User: The target is a DUF3349 domain-containing protein from Actinomycetes: MPTVPALEPQWLRETLAQVRAAYPGGIPDGDLDVVLAALWEGCSDRNFALVVETLTGVDRHVAYGVHVVAAARTASRERQRVAWVHAALAEHGWDPDAP

The starting nanobody, numbered sequentially along its chain, is: DVQLQESGGGLVQAGGSLRLSCAASGSISNLPIMGWWRQAPGKEREFVARITPGGGTKLADSVKGRFTISIDSAENTLALQMNRLKPEDTAVYYCFAYNFERYWGQGTQVTVSS

Computed backbone of the complex, before any changes:
């Protein structure tokens, strides 16, 4: 069923709305990996795979096995860029670690 | 590393106001997220407010409408304006910064008497 917004978890809809608000012209090609790494920081691996599937169209089971590892590596290598993505998302209600 | 120092705490009667300040060792404009937490005796540290350089703010429900968080770029300080204070606002207030790692100040005591 193509209209499944009521079946998507609310946290996923909110996260995607925050990403779209932070990147209204779309995520620049060179920034996708850092945006995914920033979102990985606040997600379980399973939830992160859903985020990847929704943003990219990659099957969630492939994302689980591949994109989780890639996100963790990017988060380690691109710490400053990830922190600024967190700030951009926070401008739009994302809670990076409310505590 | 970022060093944070709070000031402005004290004793105030219920209904009164206080303004807390937090000085940072580096430029505040280079800190992606700053904020305030508080800890009452015998309780866990709890979120109060946060701000980003773009001006986006979030406040805890318990302080919305009474507290305002702001950055003073000229003074390189983070501020928390606390109005209509209640005895339940009594706590040690900690300045907080995030730049991939978390940095905390030493805390400043706020005591609100009946």
């Amino acid at each position: 069923m193509p209209t499944v917004p009521a079946l998507e978890p609310q946290w996923l809809r909110e996260t995607l709305a925050q990403v779209r608000a932070a990147y209204p012209g779309g995520i620049p090609d060179g920034d996708l990996d850092v945006v995914l790494a920033a979102l990985w920081e606040g997600c379980s691996d399973r939830n992160f795979a859903l985020v990847v599937e929704t943003l990219t169209g990659v099957d969630r089971h492939v994302a689980y096995g591949v994109h989780v590892v890639a996100a963790a590596r990017t988060a380690s290598r691109e710490r400053q860029r990830v922190a600024w993505v967190h700030a951009a998302l926070a401008e739009h209600g994302w809670d990076p670690d409310a505590p | 590393d970022v060093q944070l120092q709070e000031s402005g705490g004290g004793l105030v009667q219920a209904g009164g106001s206080l303004r807390l300040s937090c000085a940072a060792s580096g430029s505040i404009s280079n800190l992606p997220i700053m904020g305030w937490w508080r800890q009452a005796p015998g309780k866990e540290r709890e979120f109060v407010a946060r701000i980003t350089p773009g001006g986006g703010t979030k406040l805890a429900d318990s302080v919305k409408g009474r507290f305002t968080i702001s950055i003073d770029s000229a003074e390189n300080t983070l501020a928390l304006q606390m109005n209509r204070l209640k005895p339940e606002d009594t706590a040690v207030y900690y300045c907080f910064a995030y730049n991939f790692e978390r940095y905390w100040g030493q805390g400043t005591q706020v005591t609100v008497s009946s």

Expert: All structures and binding outcomes here are predictions, with no measurements behind them.

User: Would Pro53→Ala/Asn99→Ala likely compromise the nanobody's hold on the target?

Expert: Unlikely; the predicted hold tightens greatly, and this candidate becomes the reference. In CDR2, Ala53 rests against target Trp84 as proline did. In CDR3, Asn99 only grazed target Ala83, while Ala99 also brushes Arg79 and Gln80. The binder's Arg50 gains a salt bridge to target Asp95, and its Ile33 reaches target His86. Smaller side chains may let the loops settle better, though neither edit can be credited alone.

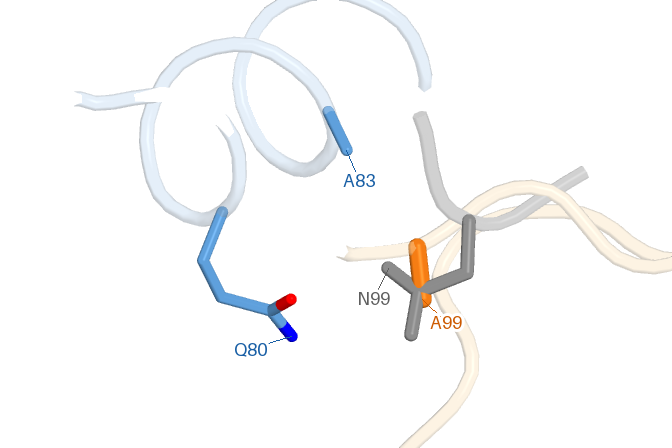
Asn99→Ala near target Gln80 and Ala83, with the old side chain gray, the new one orange and target residues blue. The close-ups each come from a single predicted structure, whose polar contacts are dashed; the description keeps to bonds found in a majority of the models.

User: What is the expected outcome of Thr52→Ile/Phe100→Tyr?

Expert: Likely impaired relative to the reference. Ile52 lies against target Ala87, Ala90 and Glu91, but lacks the hydroxyl that let threonine hydrogen-bond to Glu91. Tyr100 still leans on target Arg79, without the backbone hydrogen bonds Phe100 made to Arg79 and Gln80. The binder's Arg50 also loses its salt bridge. Either edit could be responsible.

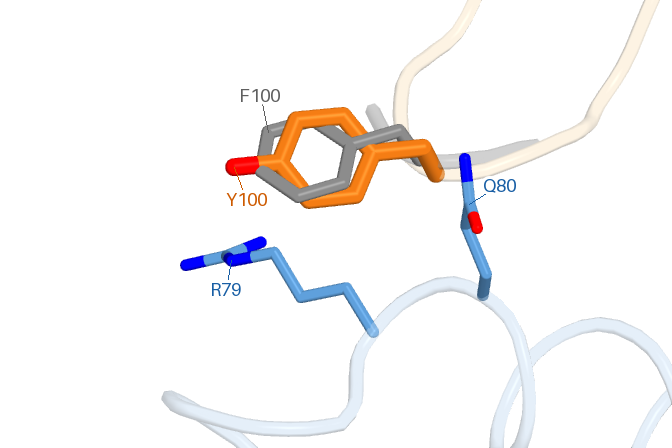
Phe100→Tyr beside target Arg79 and Gln80.

User: Give a predicted verdict on Leu31→Ala/Pro32→Val: tighter, looser or the same?

Expert: Much looser, by prediction, with no reliable placement on the target. In CDR1, Leu31 only skims target Trp84, whereas Pro32 nestles against Ala83 and Trp84. Losing proline's rigid ring is the likelier cause, but the edits are not separated.

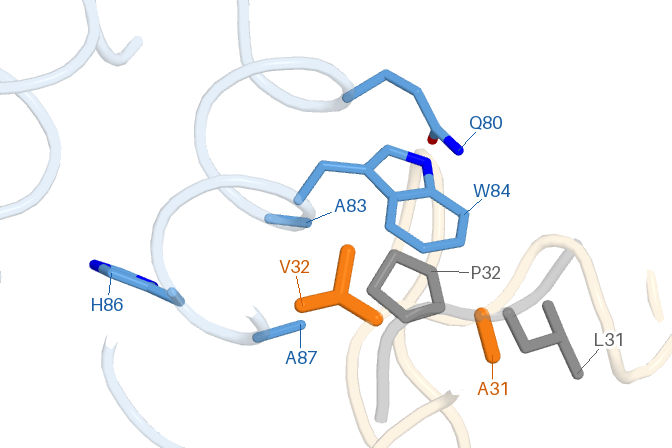
Leu31→Ala/Pro32→Val overlaid on the reference pose, near target Ala83 and Trp84.

User: Would Tyr98→Phe be expected to raise or lower binding?

Expert: Lower it sharply, most likely, and no dependable complex emerges. Tyr98 in CDR3 lies against target Ala83 and His86 and hydrogen-bonds to His86. Phenylalanine keeps the ring and removes only the hydroxyl, which suggests that this hydrogen bond matters greatly.

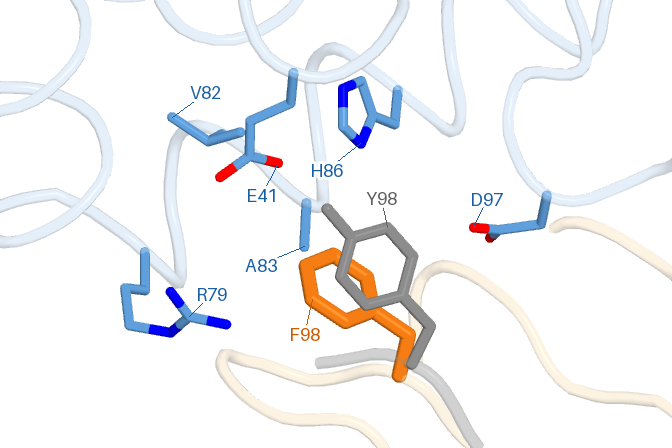
Tyr98→Phe overlaid on the reference pose, near target Ala83 and His86.

User: Would Tyr98→Arg likely weaken the hold?

Expert: Yes, the predicted hold weakens severely, and the binder's position becomes uncertain. Arginine can donate hydrogen bonds, but its flexible, charged chain probably cannot reproduce the way tyrosine fits against target Ala83 and His86.

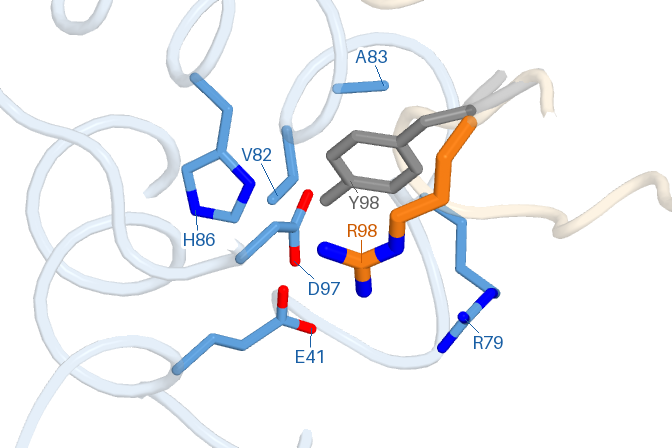
Tyr98→Arg overlaid on the reference pose, among target Glu41, Arg79, Ala83 and His86.

User: Report the expected outcome of Ile33→Leu.

Expert: Likely much impaired. Ile33 in CDR1 sits against target His86 and Ala87, while leucine keeps no consistent contact. The salt bridge from the binder's Arg50 to target Asp95 also disappears. The two side chains are equal in size, so isoleucine's branch close to the backbone seems to be what fits this helix face.

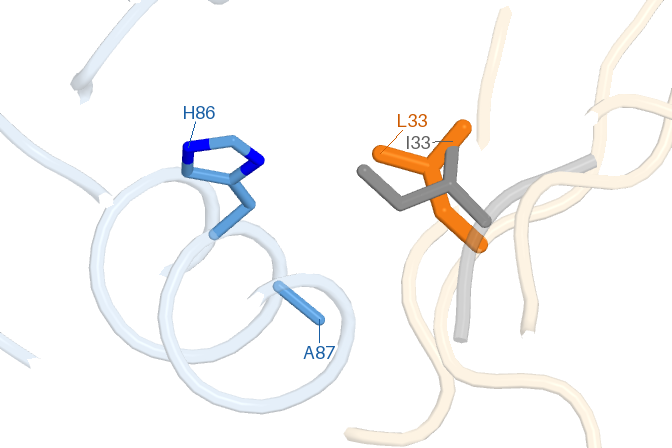
Ile33→Leu beside target His86 and Ala87.

User: Is Arg50→Pro/Phe100→Ile predicted to be tighter, looser or the same?

Expert: Far looser in the prediction, with no credible binding arrangement. Arg50 in CDR2 hydrogen-bonds to the backbone of target Ala90 and pairs with Asp95. Proline can do neither and may distort the strand. Phenylalanine's contact with target Arg79 is altered too, so the blame cannot be divided.

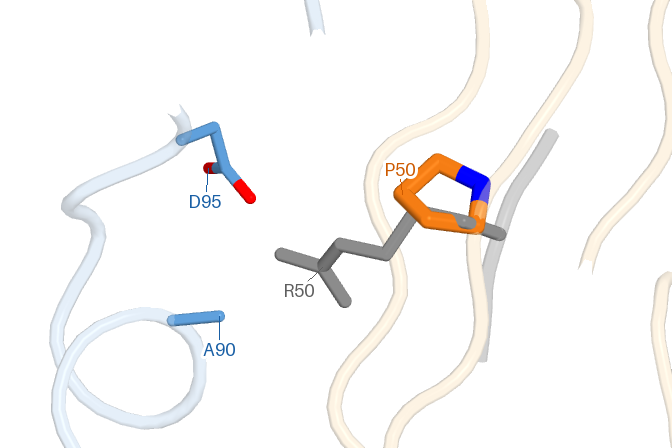
Arg50→Pro overlaid on the reference pose, near target Ala90 and Asp95.

User: Is Ser29→Arg/Phe100→Ser predicted to raise or lower binding?

Expert: Raise it, most likely, and this candidate is the new reference. Arg29 in CDR1 merely brushes target Trp84, as serine did. Ser100 gives up phenylalanine's contacts with target Arg79 but keeps the backbone hydrogen bond to Gln80 and now rests against that residue. The binder's Trp37 and Phe96 reach target Pro99, while its Arg102 loses a salt bridge to target Asp97. An aromatic ring at 100 appears dispensable, though neither edit is isolated.

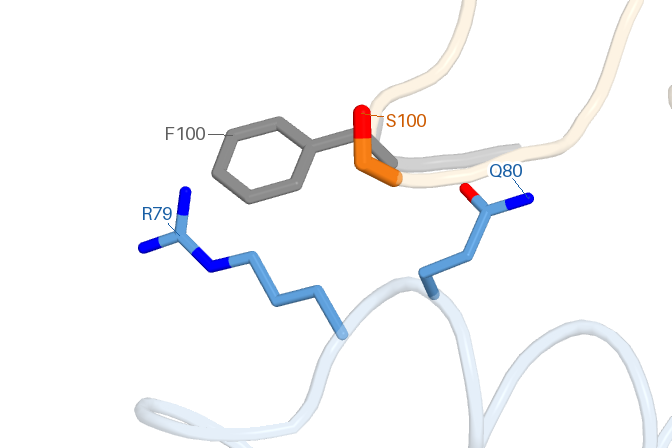
Phe100→Ser beside target Arg79 and Gln80.

User: Would Pro32→Tyr likely compromise the hold?

Expert: Yes, the expected loss is large, and the complex cannot be modelled with confidence. Proline fits closely against target Ala83 and Trp84. Tyrosine may be too bulky there, and it also removes proline's restraint on the loop.

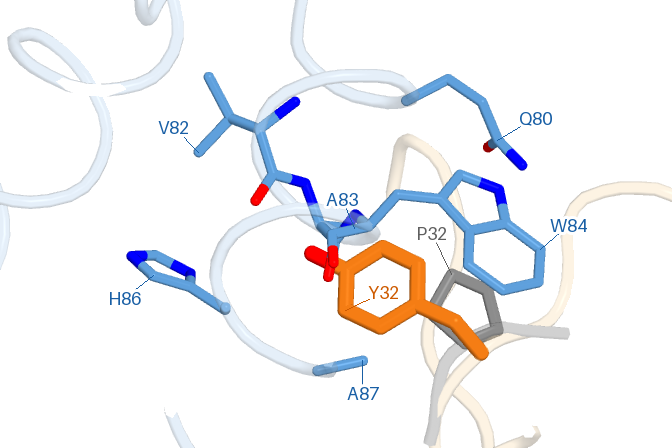
Pro32→Tyr overlaid on the reference pose, near target Ala83, Trp84 and Ala87.

User: How is Pro32→Lys expected to fare?

Expert: Likely far worse than the reference, with no settled binding mode. A long, charged chain is probably a poor substitute for a compact ring on the nonpolar patch formed by target Ala83 and Trp84.

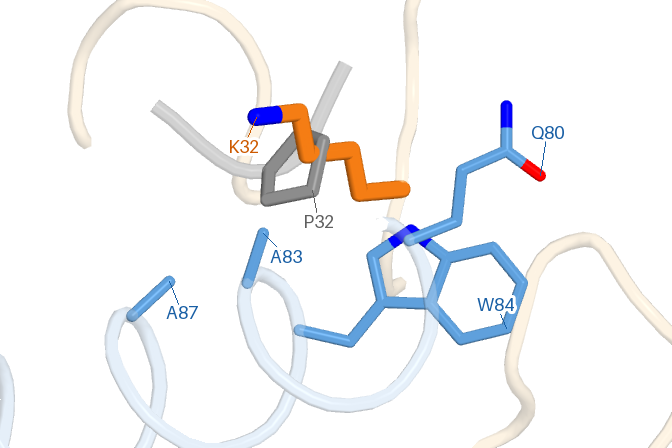
Pro32→Lys near target Gln80, Ala83 and Trp84.

User: What is the verdict on Tyr98→Thr?

Expert: Predicted to be much looser, and the docking is unreliable. Threonine has a hydroxyl, but probably cannot reach target His86 or cover Ala83 as tyrosine does. With the phenylalanine result, this suggests that both ring and hydroxyl are needed.

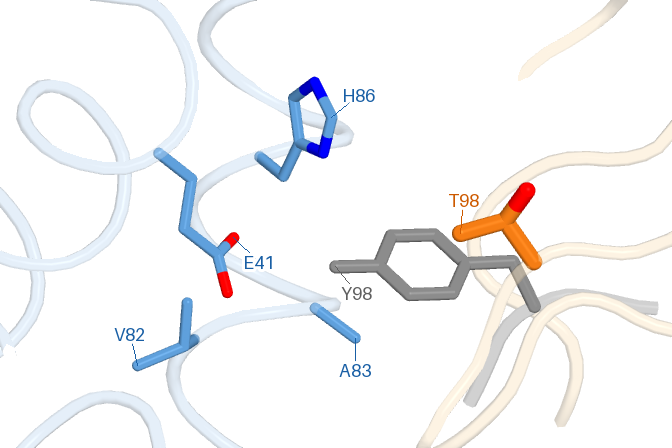
Tyr98→Thr near target Ala83 and His86.

User: Would Gly56→Val be expected to raise or lower binding?

Expert: Raise it, most likely, so this candidate becomes the reference. Gly56 in CDR2 has only slight contact with target Glu91, whereas valine presses against it. The binder's Ile33 and Arg50 now meet target Pro96, and its framework Trp37 moves from target Pro99 to Asp97. Lys58 of the binder loses its salt bridge to target Asp95, and its Thr52 leaves target Ala87. The added bulk may reseat the nanobody against the target's loop.

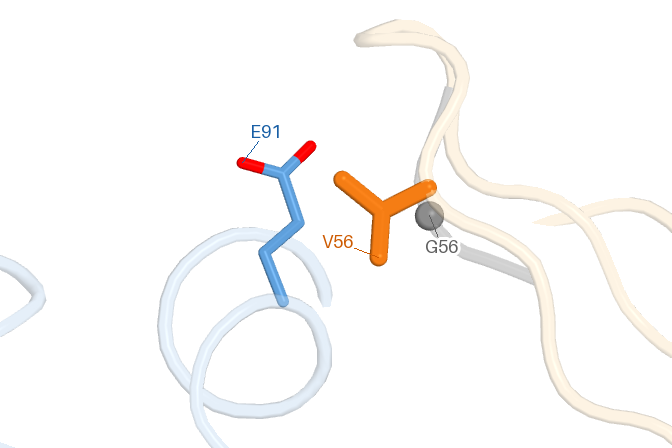
Gly56→Val beside target Glu91.

User: Is Pro32→Ser/Gly54→Asn likely to loosen the hold?

Expert: Yes, greatly, according to the prediction, which finds no trustworthy placement. Serine lacks the ring that meets target Ala83 and Trp84. Gly54 hardly reaches target Glu91, and asparagine's effect there is unknown, since losing Pro32 could account for the result.

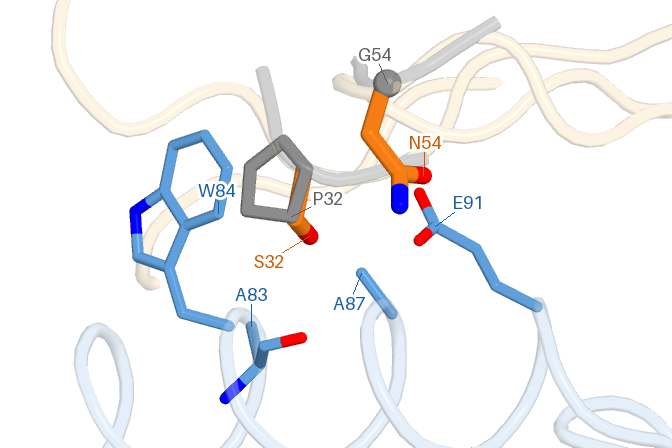
Pro32→Ser/Gly54→Asn overlaid on the reference pose, near target Ala83, Trp84 and Glu91.

User: Report the expected outcome of Leu31→Ile/Pro32→Trp.

Expert: Likely badly impaired, with the binder's orientation unresolved. Leu31 is marginal to the interface, while tryptophan puts a very large ring where proline fits against target Ala83 and Trp84. That is the more plausible cause, given the single edits at 32.

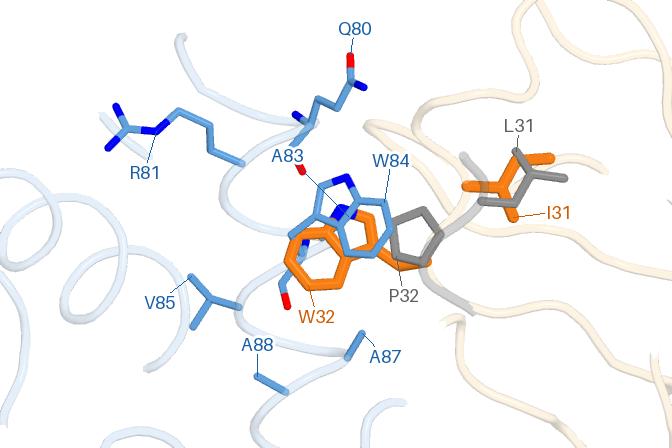
Leu31→Ile/Pro32→Trp overlaid on the reference pose, near target Ala83, Trp84 and Ala87.

User: Is the prediction tighter, looser or the same for Pro32→Tyr/Arg50→Leu?

Expert: Far looser, as modelled, with no convincing complex. In the reference, Arg50 forms salt bridges with target Asp95 and Asp97 and lies along Pro96. Leucine cannot pair with those acids, but Pro32→Tyr is already very damaging alone, so leucine's own cost is unclear.

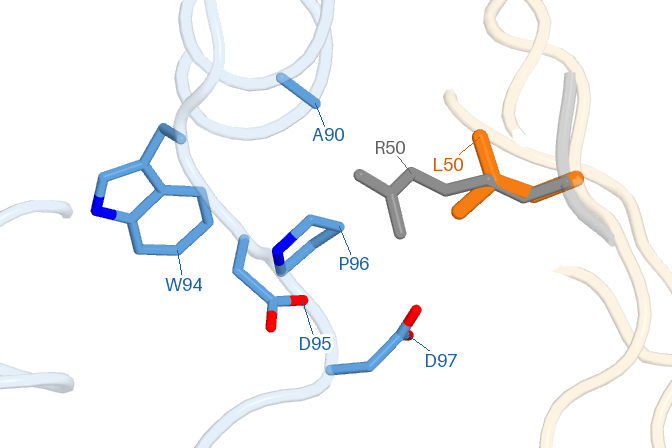
Arg50→Leu overlaid on the reference pose, near target Asp95, Pro96 and Asp97.

User: Would Val56→Ser be expected to raise or lower binding?

Expert: Lower it, most likely. Serine still touches target Glu91, the binder's Gly54 gains a backbone hydrogen bond to that residue, and its Lys58 pairs with target Asp95 again. However, the binder's Arg50 loses target Pro96 and Asp97, and its Trp37 also loses Asp97. Valine, unlike the smaller glycine and serine, seems to support a better seating on that loop.

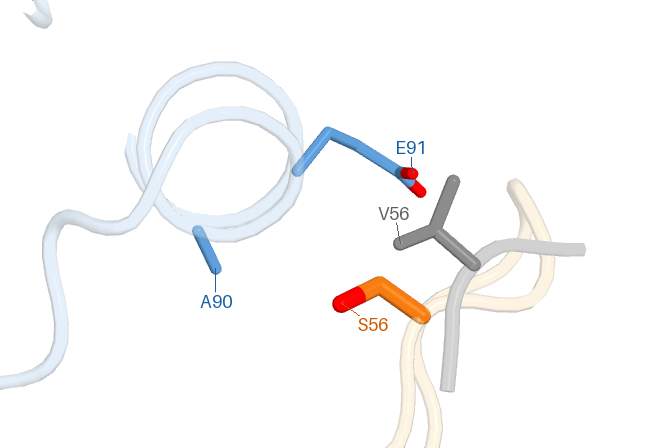
Val56→Ser beside target Ala90 and Glu91.

User: Would Tyr98→Ile/Arg102→Tyr likely compromise the hold?

Expert: Yes, the predicted hold is far weaker, and the nanobody shifts. Ile98 loses target His86 and only grazes Ala83. Tyr102 in CDR3 leans on target Arg79, giving up arginine's hydrogen bond to the backbone of Pro96. The binder's Ile33 slides from target Ala87 and Pro96 to His86. Losing Tyr98 may be enough, though both edits could contribute.

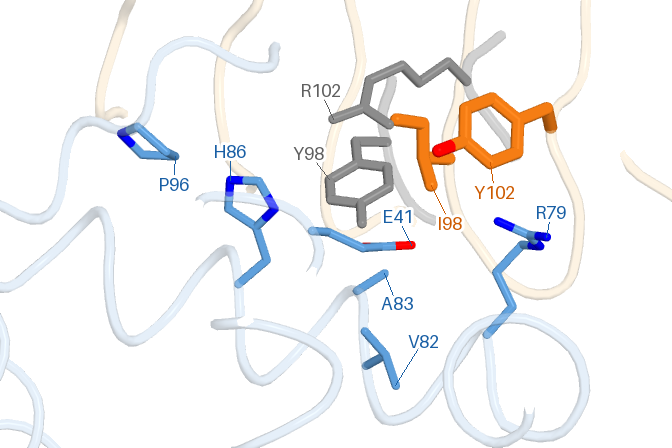
Tyr98→Ile/Arg102→Tyr among target Arg79, Ala83, His86 and Pro96.

User: What outcome is expected for Pro32→Leu/Val56→Leu?

Expert: Likely far below the reference, with no well-defined complex. Leucine is nonpolar enough for target Ala83 and Trp84 but lacks proline's shape and rigidity. Because every candidate without Pro32 fares poorly, this says little about leucine at 56, next to target Glu91.

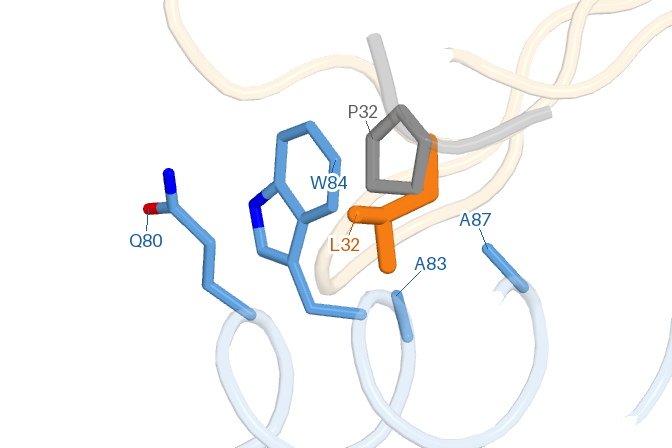
Pro32→Leu overlaid on the reference pose, near target Ala83 and Trp84.

User: Which design is best overall, and what does this target want?

Expert: The best carries Ser29→Arg/Pro53→Ala/Gly56→Val/Asn99→Ala/Phe100→Ser. It is predicted to bind far better than the start, with a confidently modelled interface: DVQLQESGGGLVQAGGSLRLSCAASGSIRNLPIMGWWRQAPGKEREFVARITAGGVTKLADSVKGRFTISIDSAENTLALQMNRLKPEDTAVYYCFAYASERYWGQGTQVTVSS

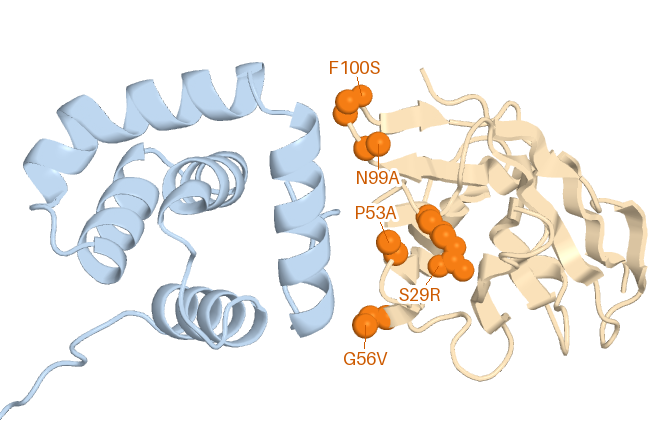
The whole final complex, with the target pale blue, the binder pale orange and side chains that differ from the start as orange spheres.

On the target's helical face, the predictions favor a compact, rigid Pro32 against Ala83 and Trp84, a branched Ile33 against Ala87, and Tyr98 offering both ring and hydroxyl to His86. At target Glu91, they favor valine at 56 over glycine or serine, with Thr52 supplying a hydrogen bond.

In the best model, charges complement each other. The binder's Arg50 pairs with target Asp95 and Asp97, and its Glu101 with target Arg79, while its Arg102 hydrogen-bonds to the backbone of target Pro96. Small residues suit binder positions 53, 99 and 100, although these roles are not tested singly.

The predictions argue most strongly against replacing the binder's Pro32, Ile33 or Tyr98, where even the conservative Ile33→Leu and Tyr98→Phe carry a large computed cost.